# Side-chain swaps in a minibinder against a Staphylococcus massiliensis UPF0302 domain-containing protein

Target sequence: MSTTSITWDKQNFIEYLLFHYEFKSRISVWILNYIKADLETLERMHFVDTIVPSHQTLELSVNHAYHIGVKLTRDGETYYKNNMIFKLIATTHEPFDLKIHFEKGKRNDRYDTLLFNQLLASPSYEAYLQDLYDIHLSQPDQEHLIHELKASIDLSLQLKQEDRFKQYSHILNSIQFRNFK

Starting binder sequence: NEELSDEEREERIAFLFARFFLFLDRKGYDIELDDDDLDKVYELMKNSKFVDEEELFKEIVEEI

Structure prediction before any mutation:
């Protein structure tokens, strides 16, 4: 699995968002189009469901969501002004998390699938394991992912990829713990 | 030479927005744009045939 694959999954999801949703703050559309179009920015962006307090986090809200329209949290400071937010995203070249606030009670299955695939692809996966508890996967989809995950664990042992082995094993254990209780 | 698809046009505008906000910061403009302002900026960028990007941005500032 390559970072290129997850990069295109993120890009496709932004395209899906722009087609199917309207956003509370109109600047969100232009920020999303920028992230979709600028590969460097796209690659350093990570979608989240649970905000990681120490991370730079951009929050966008679809129409009818409870939350504020656009907000950036960075280095303990919060920015609400469109000019500054767009400038910081475009110019700082640092990793950032992206949280999309959907309408209450309406989880998006494509978002949940993307969150899971990011865990598999990211060396920084441990910071994001909380998302695993909230994602919604059908029983057949979960069984398929577990099967593929076990195959990936076996392959990582054959190729002596210790970091990948630890990552996949940790994710598998987290899924099984979630299910066991 | 070739006509831009709607997607390619929106991509160009997204980069223009990013550079426009950098222009505002660089020139010291302390302007917050509401949604009506953003729509006006979008229409000016969409309809623009400017050769010089800085001249486009100066016109936009004058219009808002």
């Amino acid at each position: 699995m390559s970072t290129t694959s997850i990069t295109w999954d993120k890009q496709n999801f932004i395209e899906y968002l722009l087609f199917h949703y309207e956003f509370k703050s109109r600047i969100s559309v232009w920020i999303l189009n920028y992230i979709k179009a600028d590969l460097e920015t796209l690659e350093r962006m990570h979608f989240v469901d649970t905000i990681v307090p120490s991370h730079q986090t951009l929050e966008l809200s679809v129409n009818h969501a409870y939350h504020i329209g656009v907000k950036l949290t960075r280095d303990g400071e919060t920015y609400y002004k469109n000019n500054m937010i767009f400038k910081l995203i475009a110019t700082t070249h640092e990793p950032f998390d992206l949280k999309i606030h959907f309408e209450k009670g309406k989880r998006n299955d494509r978002y949940d699938t993307l969150l899971f695939n990011q865990l598999l692809a990211s060396p920084s996966y441990e910071a994001y394991l909380q998302d695993l508890y909230d994602i919604h996967l059908s029983q057949p989809d979960q069984e398929h992912l577990i099967h593929e995950l076990k195959a990936s664990i076996d392959l990582s042992l054959q190729l002596k990829q210790e970091d990948r082995f630890k990552q996949y094993s940790h994710i598998l254990n987290s899924i099984q713990f979630r299910n066991f209780k | 030479n070739e006509e831009l698809s709607d997607e390619e046009r929106e991509e160009r505008i997204a980069f223009l927005f990013a550079r426009f906000f950098l222009f505002l910061d660089r020139k010291g403009y302390d302007i917050e744009l509401d949604d009506d302002d953003l729509d006006k900026v979008y229409e000016l960028m969409k309809n623009s045939k400017f050769v010089d990007e800085e001249e486009l941005f100066k016109e936009i500032v004058e219009e808002i």

The target was a UPF0302 domain-containing protein from Staphylococcus massiliensis, of which this sequence may be a single domain. The site comprised two largely helical stretches, one from Lys24 to Asp38 and the other from Lys81 to about Ala90. It combined the nonpolar surfaces of Ile27, Trp30, Tyr34 and Phe86 with the positive charges of Arg26, Lys36, Lys81 and Lys87.

The first helix of the 64-residue binder lay against both stretches. The following loop ran past target Lys81, Asn82 and Asn83, and the second helix met target Arg26, Ile27 and Trp30. None of these binders was made or tested; all structures and binding effects were computed.

## 1. Glu11 to Arg and Asp35 to Asn

According to the prediction, swapping Glu11 to Arg and Asp35 to Asn made the binder no better or worse at holding the target. Arg11 rested on target Ala37 as the glutamate had, despite its opposite charge. Asn35 kept the hydrogen bond to the backbone of target Arg26 and added one to that of Lys24, which an amide can do as a donor. The extra bond brought no evident net benefit, and the starting design was retained.

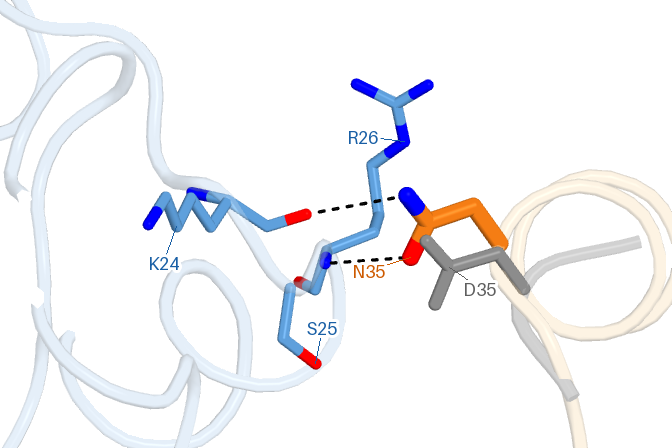
Binder Asp35 to Asn beside target Lys24, Ser25 and Arg26, with the old side chain in gray, the new one in orange and target residues in blue. Only one of the repeated predictions is pictured each time, with dashes for its possible hydrogen bonds; some don't hold up in repeat predictions, and the text doesn't count them.

## 2. Glu11 to Trp and Leu24 to Asn

This candidate modeled Glu11 to Trp with Leu24 to Asn, and the pair appeared to impair binding severely. Glu11 had lain against target Ala37, while Leu24 only grazed target Asn83. The variant could not be placed reliably on the target, so its contacts offered no explanation. A bulky indole might have crowded the interface, or asparagine might have destabilized the first helix. Neither swap was kept.

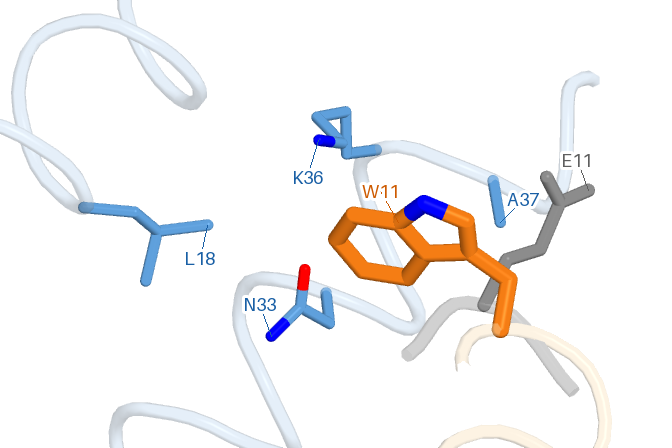
Binder Glu11 to Trp, superimposed on the earlier design's pose, near target Leu18, Asn33, Lys36 and Ala37.

## 3. Ile13 to His and Asp35 to Glu

As a result of swapping Ile13 to His and Asp35 to Glu, much predicted affinity was lost. His13 still lay on target Trp30, and the longer Glu35 kept its contacts with target Arg26 while adding a hydrogen bond to Ser25. Binder Phe17, however, lost touch with target Phe86. Poorer nonpolar packing may have outweighed the new bond, although the two swaps could not be judged separately. Both were discarded.

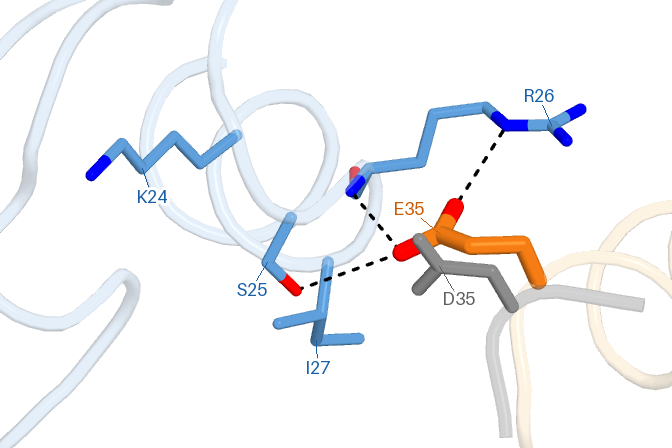
Binder Asp35 to Glu with target Lys24, Ser25, Arg26 and Ile27.

## 4. Glu10 to Arg

The prediction indicated that Glu10 to Arg made the binder better at holding the target. Glu10 had made no lasting contact, whereas Arg10 lay against target Trp30. Arginine suits an aromatic neighbor because its flat, positively charged end can stack on an electron-rich ring, and this plausibly accounted for the gain. The candidate became the best design so far, and Arg10 was carried forward.

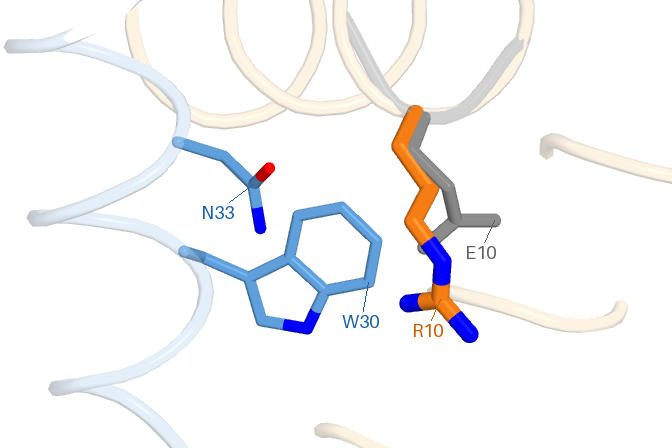
Binder Glu10 to Arg with target Trp30 and Asn33.

## 5. Phe17 to Asn and Asp25 to Trp

When Phe17 to Asn and Asp25 to Trp were modeled together, they appeared to weaken binding greatly. Phe17 had spanned target Trp30 and Phe86, linking the two halves of the site, but the small, polar Asn17 reached only Trp30. Trp25 stayed against target Lys87 without the former salt bridge. Packing around target Trp30 also shifted, with binder Phe21, Leu38 and Val41 replacing Ile13 and Tyr42. This suggested a disturbed nonpolar center, and the swaps were dropped.

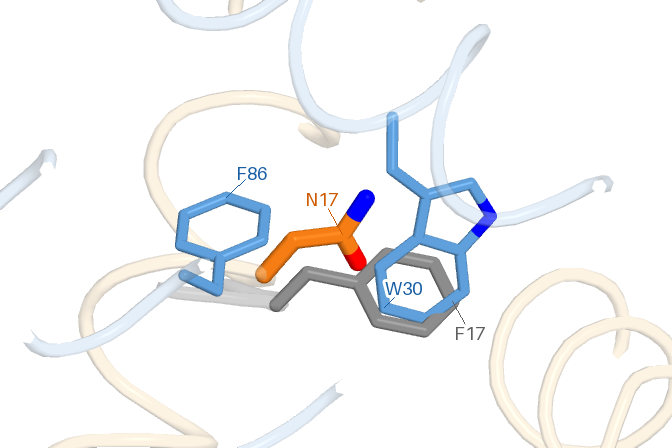
Binder Phe17 to Asn with target Trp30 and Phe86.

## 6. Glu32 to Asp

With Glu32 swapped to Asp, predicted affinity was neither gained nor lost. In the best design so far, this loop residue leaned on target Lys81. The shorter aspartate preserved the charge and that contact, and also formed a hydrogen bond to the backbone of target Asn82. Such a bond may yield little when it merely replaces one to water. Glu32 stayed.

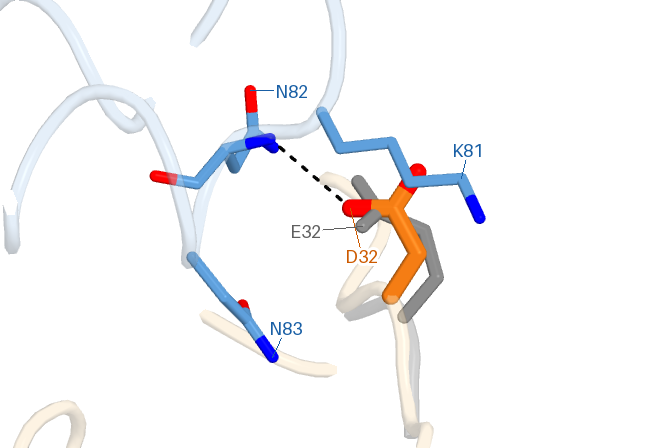
Binder Glu32 to Asp with target Lys81, Asn82 and Asn83.

## 7. Ile13 to Met and Ala18 to Phe

According to the prediction, Ile13 to Met with Ala18 to Phe made the binder worse at holding the target. Met13 remained on target Trp30. Phe18 kept the alanine's contacts with target Tyr34 and Phe86 and extended to Ala90 and Thr91, but binder Phe17 no longer reached target Phe86. The added ring may have displaced its neighbor from a space better suited to alanine, though the flexible methionine could also have contributed. The pair was not adopted.

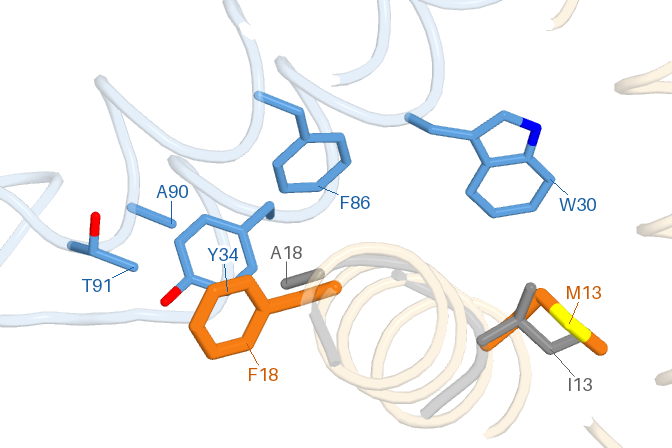
Binder Ala18 to Phe and Ile13 to Met with target Trp30, Tyr34, Phe86, Ala90 and Thr91.

## 8. Phe21 to Arg

The swap modeled here was Phe21 to Arg, and it appeared to impair binding drastically. Phe21 had nestled among target Ile27, Asn83 and Phe86. No dependable bound arrangement emerged for the variant, leaving the arginine's contacts unknown. The likely cost was the removal of an aromatic ring from a largely nonpolar pocket, together with the difficulty of burying a charge there. Phe21 was retained.

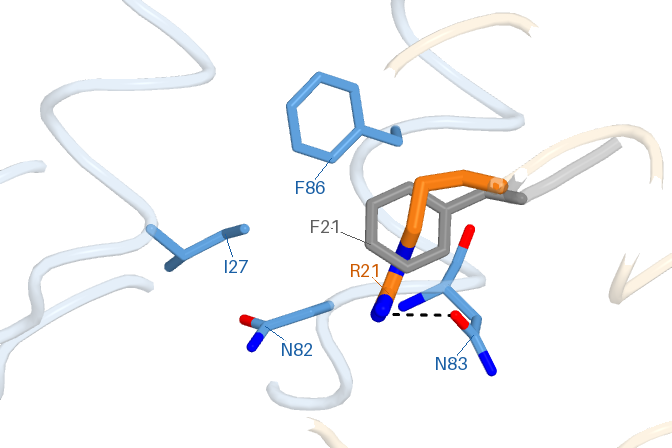
Binder Phe21 to Arg with target Ile27, Asn82, Asn83 and Phe86.

## 9. Arg10 to Phe and Leu33 to Trp

Swapping Arg10 to Phe and Leu33 to Trp resulted in a large loss of computed affinity. Phe10 still touched target Trp30, though without a positive charge. In the loop, Trp33 only brushed target Asn82, where Leu33 had made a backbone hydrogen bond, and the backbone bond from binder Ile31 to target Asn83 also disappeared. The large ring may have pushed the loop out of position, but its effect could not be separated from the loss of arginine. Both swaps were rejected.

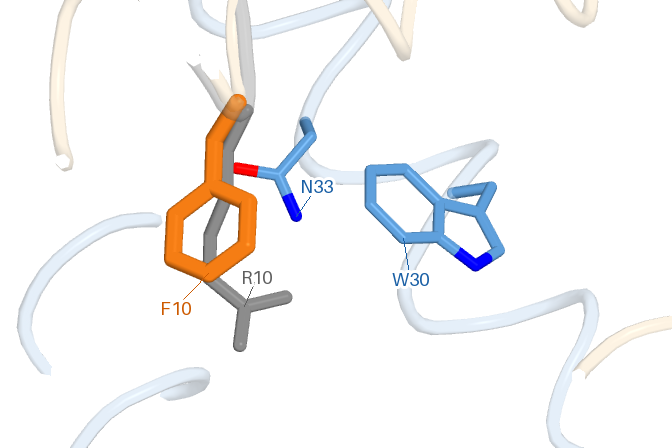
Binder Arg10 to Phe with target Trp30 and Asn33.

## 10. Ile13 to Leu and Asp35 to Ser

In the prediction, Ile13 to Leu and Asp35 to Ser left the binder far worse at holding the target. Leu13 maintained contact with target Trp30. Ser35 scarcely reached target Arg26 and lacked the aspartate's hydrogen bond to its backbone, and binder Leu38 also came away from that arginine. Serine may have been too short to secure the second helix, although a cost from Leu13 could not be excluded. Neither was carried forward.

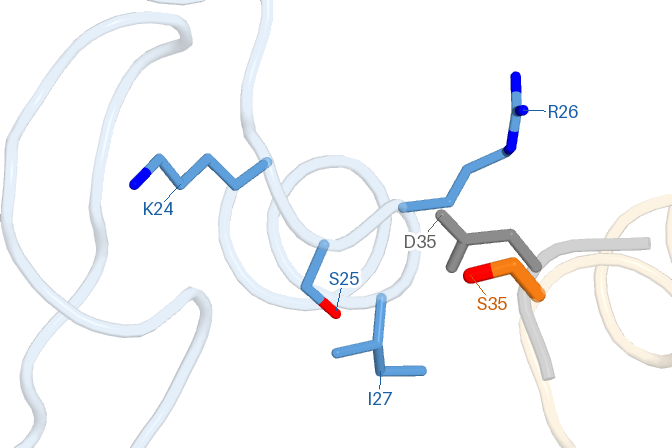
Binder Asp35 to Ser with target Lys24, Ser25, Arg26 and Ile27.

## 11. Leu38 to Ile and Tyr42 to Ala

This candidate modeled Leu38 to Ile with Tyr42 to Ala, and the pair appeared to enhance binding. Ile38 sat against target Arg26 and Ile27 as leucine had, and Ala42 still met target Trp30, so the contacts did not explain the gain. Alanine may have relieved crowding or favored the helix, or isoleucine may have fitted more closely. Both swaps joined Arg10 in the best design so far.

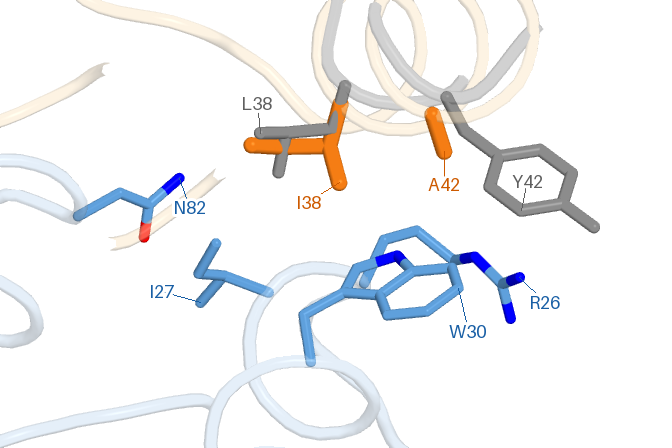
Binder Leu38 to Ile and Tyr42 to Ala with target Arg26, Ile27, Trp30 and Asn82.

## 12. Phe21 to Met and Ile38 to Gln

As a result of Phe21 to Met and Ile38 to Gln, predicted affinity fell sharply. Met21 touched target Asn83 and Phe86 but no longer Ile27. Gln38 stayed on target Arg26 and Ile27 and gained a hydrogen bond to the latter's backbone. Other new contacts appeared, including a salt bridge from binder Asp30 to target Lys81, but binder Arg10, Ala14 and Ile31 lost their respective links to target Trp30, Tyr34 and Asn83. The added polar contacts apparently could not replace the original fit, and the candidate was set aside.

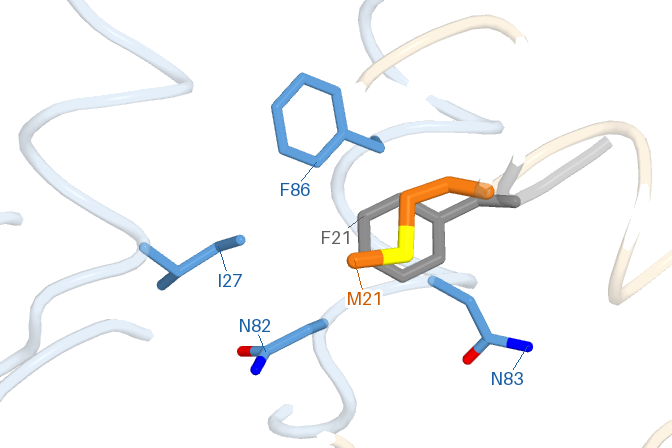
Binder Phe21 to Met with target Ile27, Asn82, Asn83 and Phe86.

## 13. Ile13 to Glu

According to the prediction, Ile13 to Glu made the binder worse at holding the target. Both side chains contacted target Trp30, so the difference probably lay in the chemistry of that contact. Isoleucine offered the indole a branched hydrocarbon surface, whereas a carboxylate prefers water and is poorly matched to an aromatic face. Ile13 was kept.

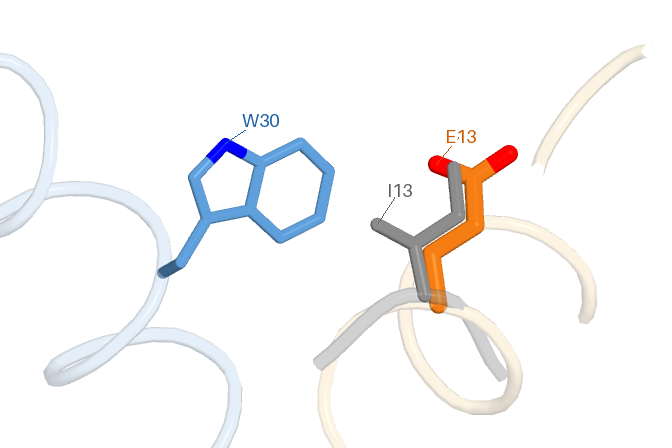
Binder Ile13 to Glu with target Trp30.

## 14. Glu7 to Asp and Glu32 to Asp

Modeled together, Glu7 to Asp and Glu32 to Asp appeared to leave binding unaffected. Asp7 preserved the salt bridge with target Lys36, although it sat near the like charge of target Glu15. Asp32 made only glancing contact with target Lys81. Side-chain length seemed to matter little for these acidic residues, and the glutamates remained.

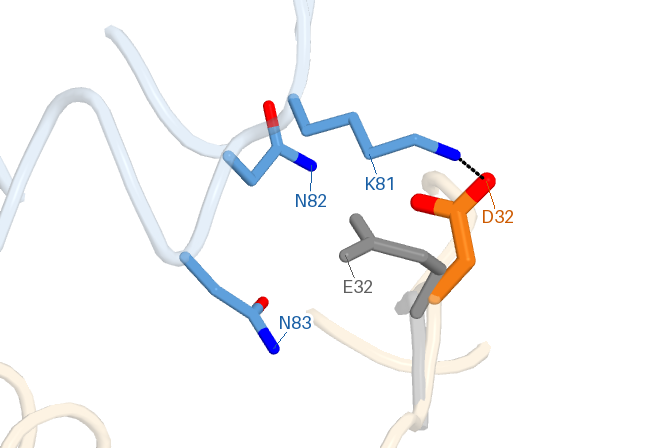
Binder Glu32 to Asp beside target Lys81, Asn82 and Asn83.

## 15. Glu11 to Ala and Glu32 to Asp

After Glu11 was swapped to Ala and Glu32 to Asp, computed affinity was neither gained nor lost. Ala11 largely withdrew from target Ala37, as did Asp32 from target Lys81, suggesting that neither contact contributed much. This agreed with the tolerance of Arg11 in candidate 1. The best design so far was unchanged.

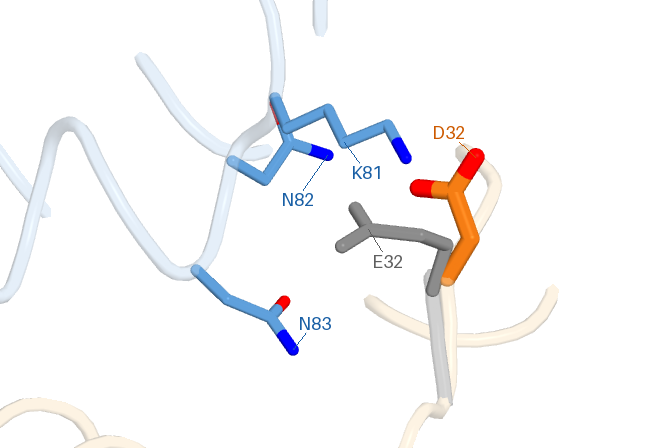
Binder Glu32 to Asp near target Lys81, Asn82 and Asn83.

## 16. Asp25 to His

The prediction found the binder no better or worse at holding the target with Asp25 swapped to His. Histidine continued to rest against target Lys87 but gave up the salt bridge. That charge pair therefore seemed dispensable, which pointed toward Phe17 to Asn as the costlier swap in candidate 5, although the bulk of Trp25 remained a possible cause. Asp25 was retained.

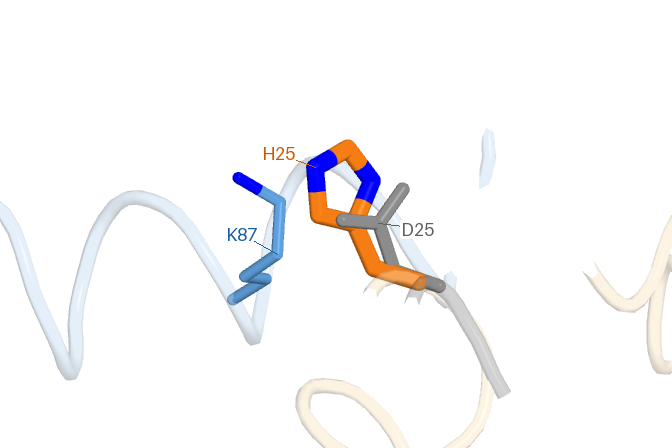
Binder Asp25 to His with target Lys87.

## 17. Glu32 to Asp

Glu32 to Asp was modeled alone again, now in the design carrying Ile38 and Ala42, and it appeared to leave binding essentially unaltered. Asp32 only skimmed target Lys81, while binder Phe17 gained a contact with target Ile27. As in candidate 6, either acid seemed to serve in the loop, and the swap was not kept.

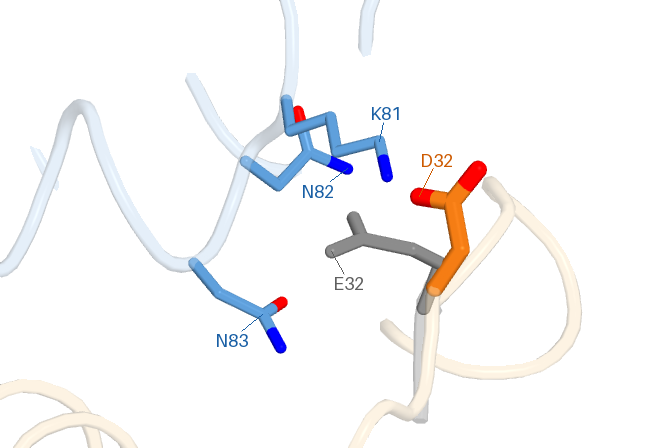
Binder Glu32 to Asp alongside target Lys81, Asn82 and Asn83.

## 18. Glu7 to Asp

Swapping Glu7 to Asp resulted in no appreciable gain or loss of predicted affinity. As in candidate 14, the shorter acid still paired with target Lys36 and lay close to target Glu15. Any repulsion from that neighbor was apparently small or offset, and Glu7 stayed.

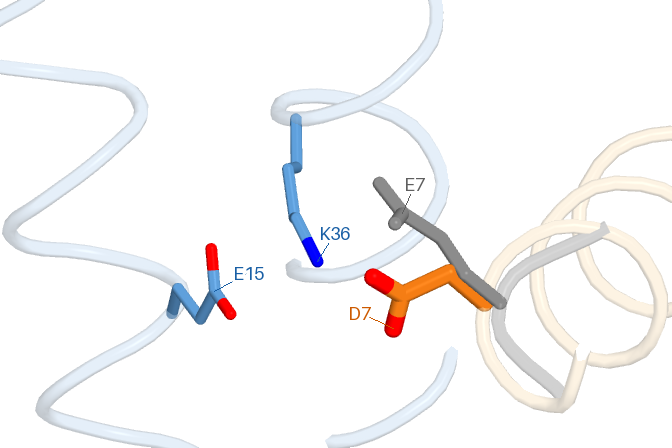
Binder Glu7 to Asp with target Glu15 and Lys36.

## The final design and what the predictions favored

The best design overall was candidate 11, which carried Glu10 to Arg, Leu38 to Ile and Tyr42 to Ala. It was predicted to bind far better than the starting design, and its interface was modeled with confidence.

Final binder sequence: NEELSDEERRERIAFLFARFFLFLDRKGYDIELDDDDIDKVAELMKNSKFVDEEELFKEIVEEI

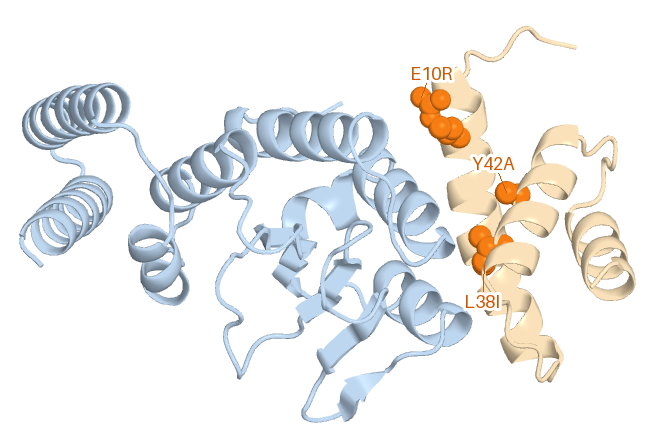
The whole final complex, with the target in pale blue, the binder in pale orange and the side chains that differ from the start as orange spheres.

The predictions favored a nonpolar binder face over target Ile27, Trp30, Tyr34 and Phe86, with aromatic Phe17 and Phe21, branched Ile13 and small Ala14 and Ala18. Single swaps supported Phe21 and Ile13, as well as arginine at position 10 against target Trp30. The evidence for Phe17 and Ala18 came from paired swaps, and Ala14 was never varied.

On the binder's second helix, the predictions favored Ile38 together with Ala42, and accepted aspartate or asparagine at position 35 to bond with the backbone of target Arg26. The preferred designs also kept the loop's backbone hydrogen bonds to target Asn82 and Asn83. Binder positions 7, 11, 25 and 32 tolerated some substitution without predicted benefit.

The clearest changes to avoid were arginine at binder position 21 and glutamate at 13, each of which put a charge on the nonpolar face. Paired swaps also argued, less directly, against large rings at 11, 18 or 33, polar amides at 17, 24 or 38, and a longer or shorter side chain at 35. Extra hydrogen bonds did not in themselves improve predicted binding.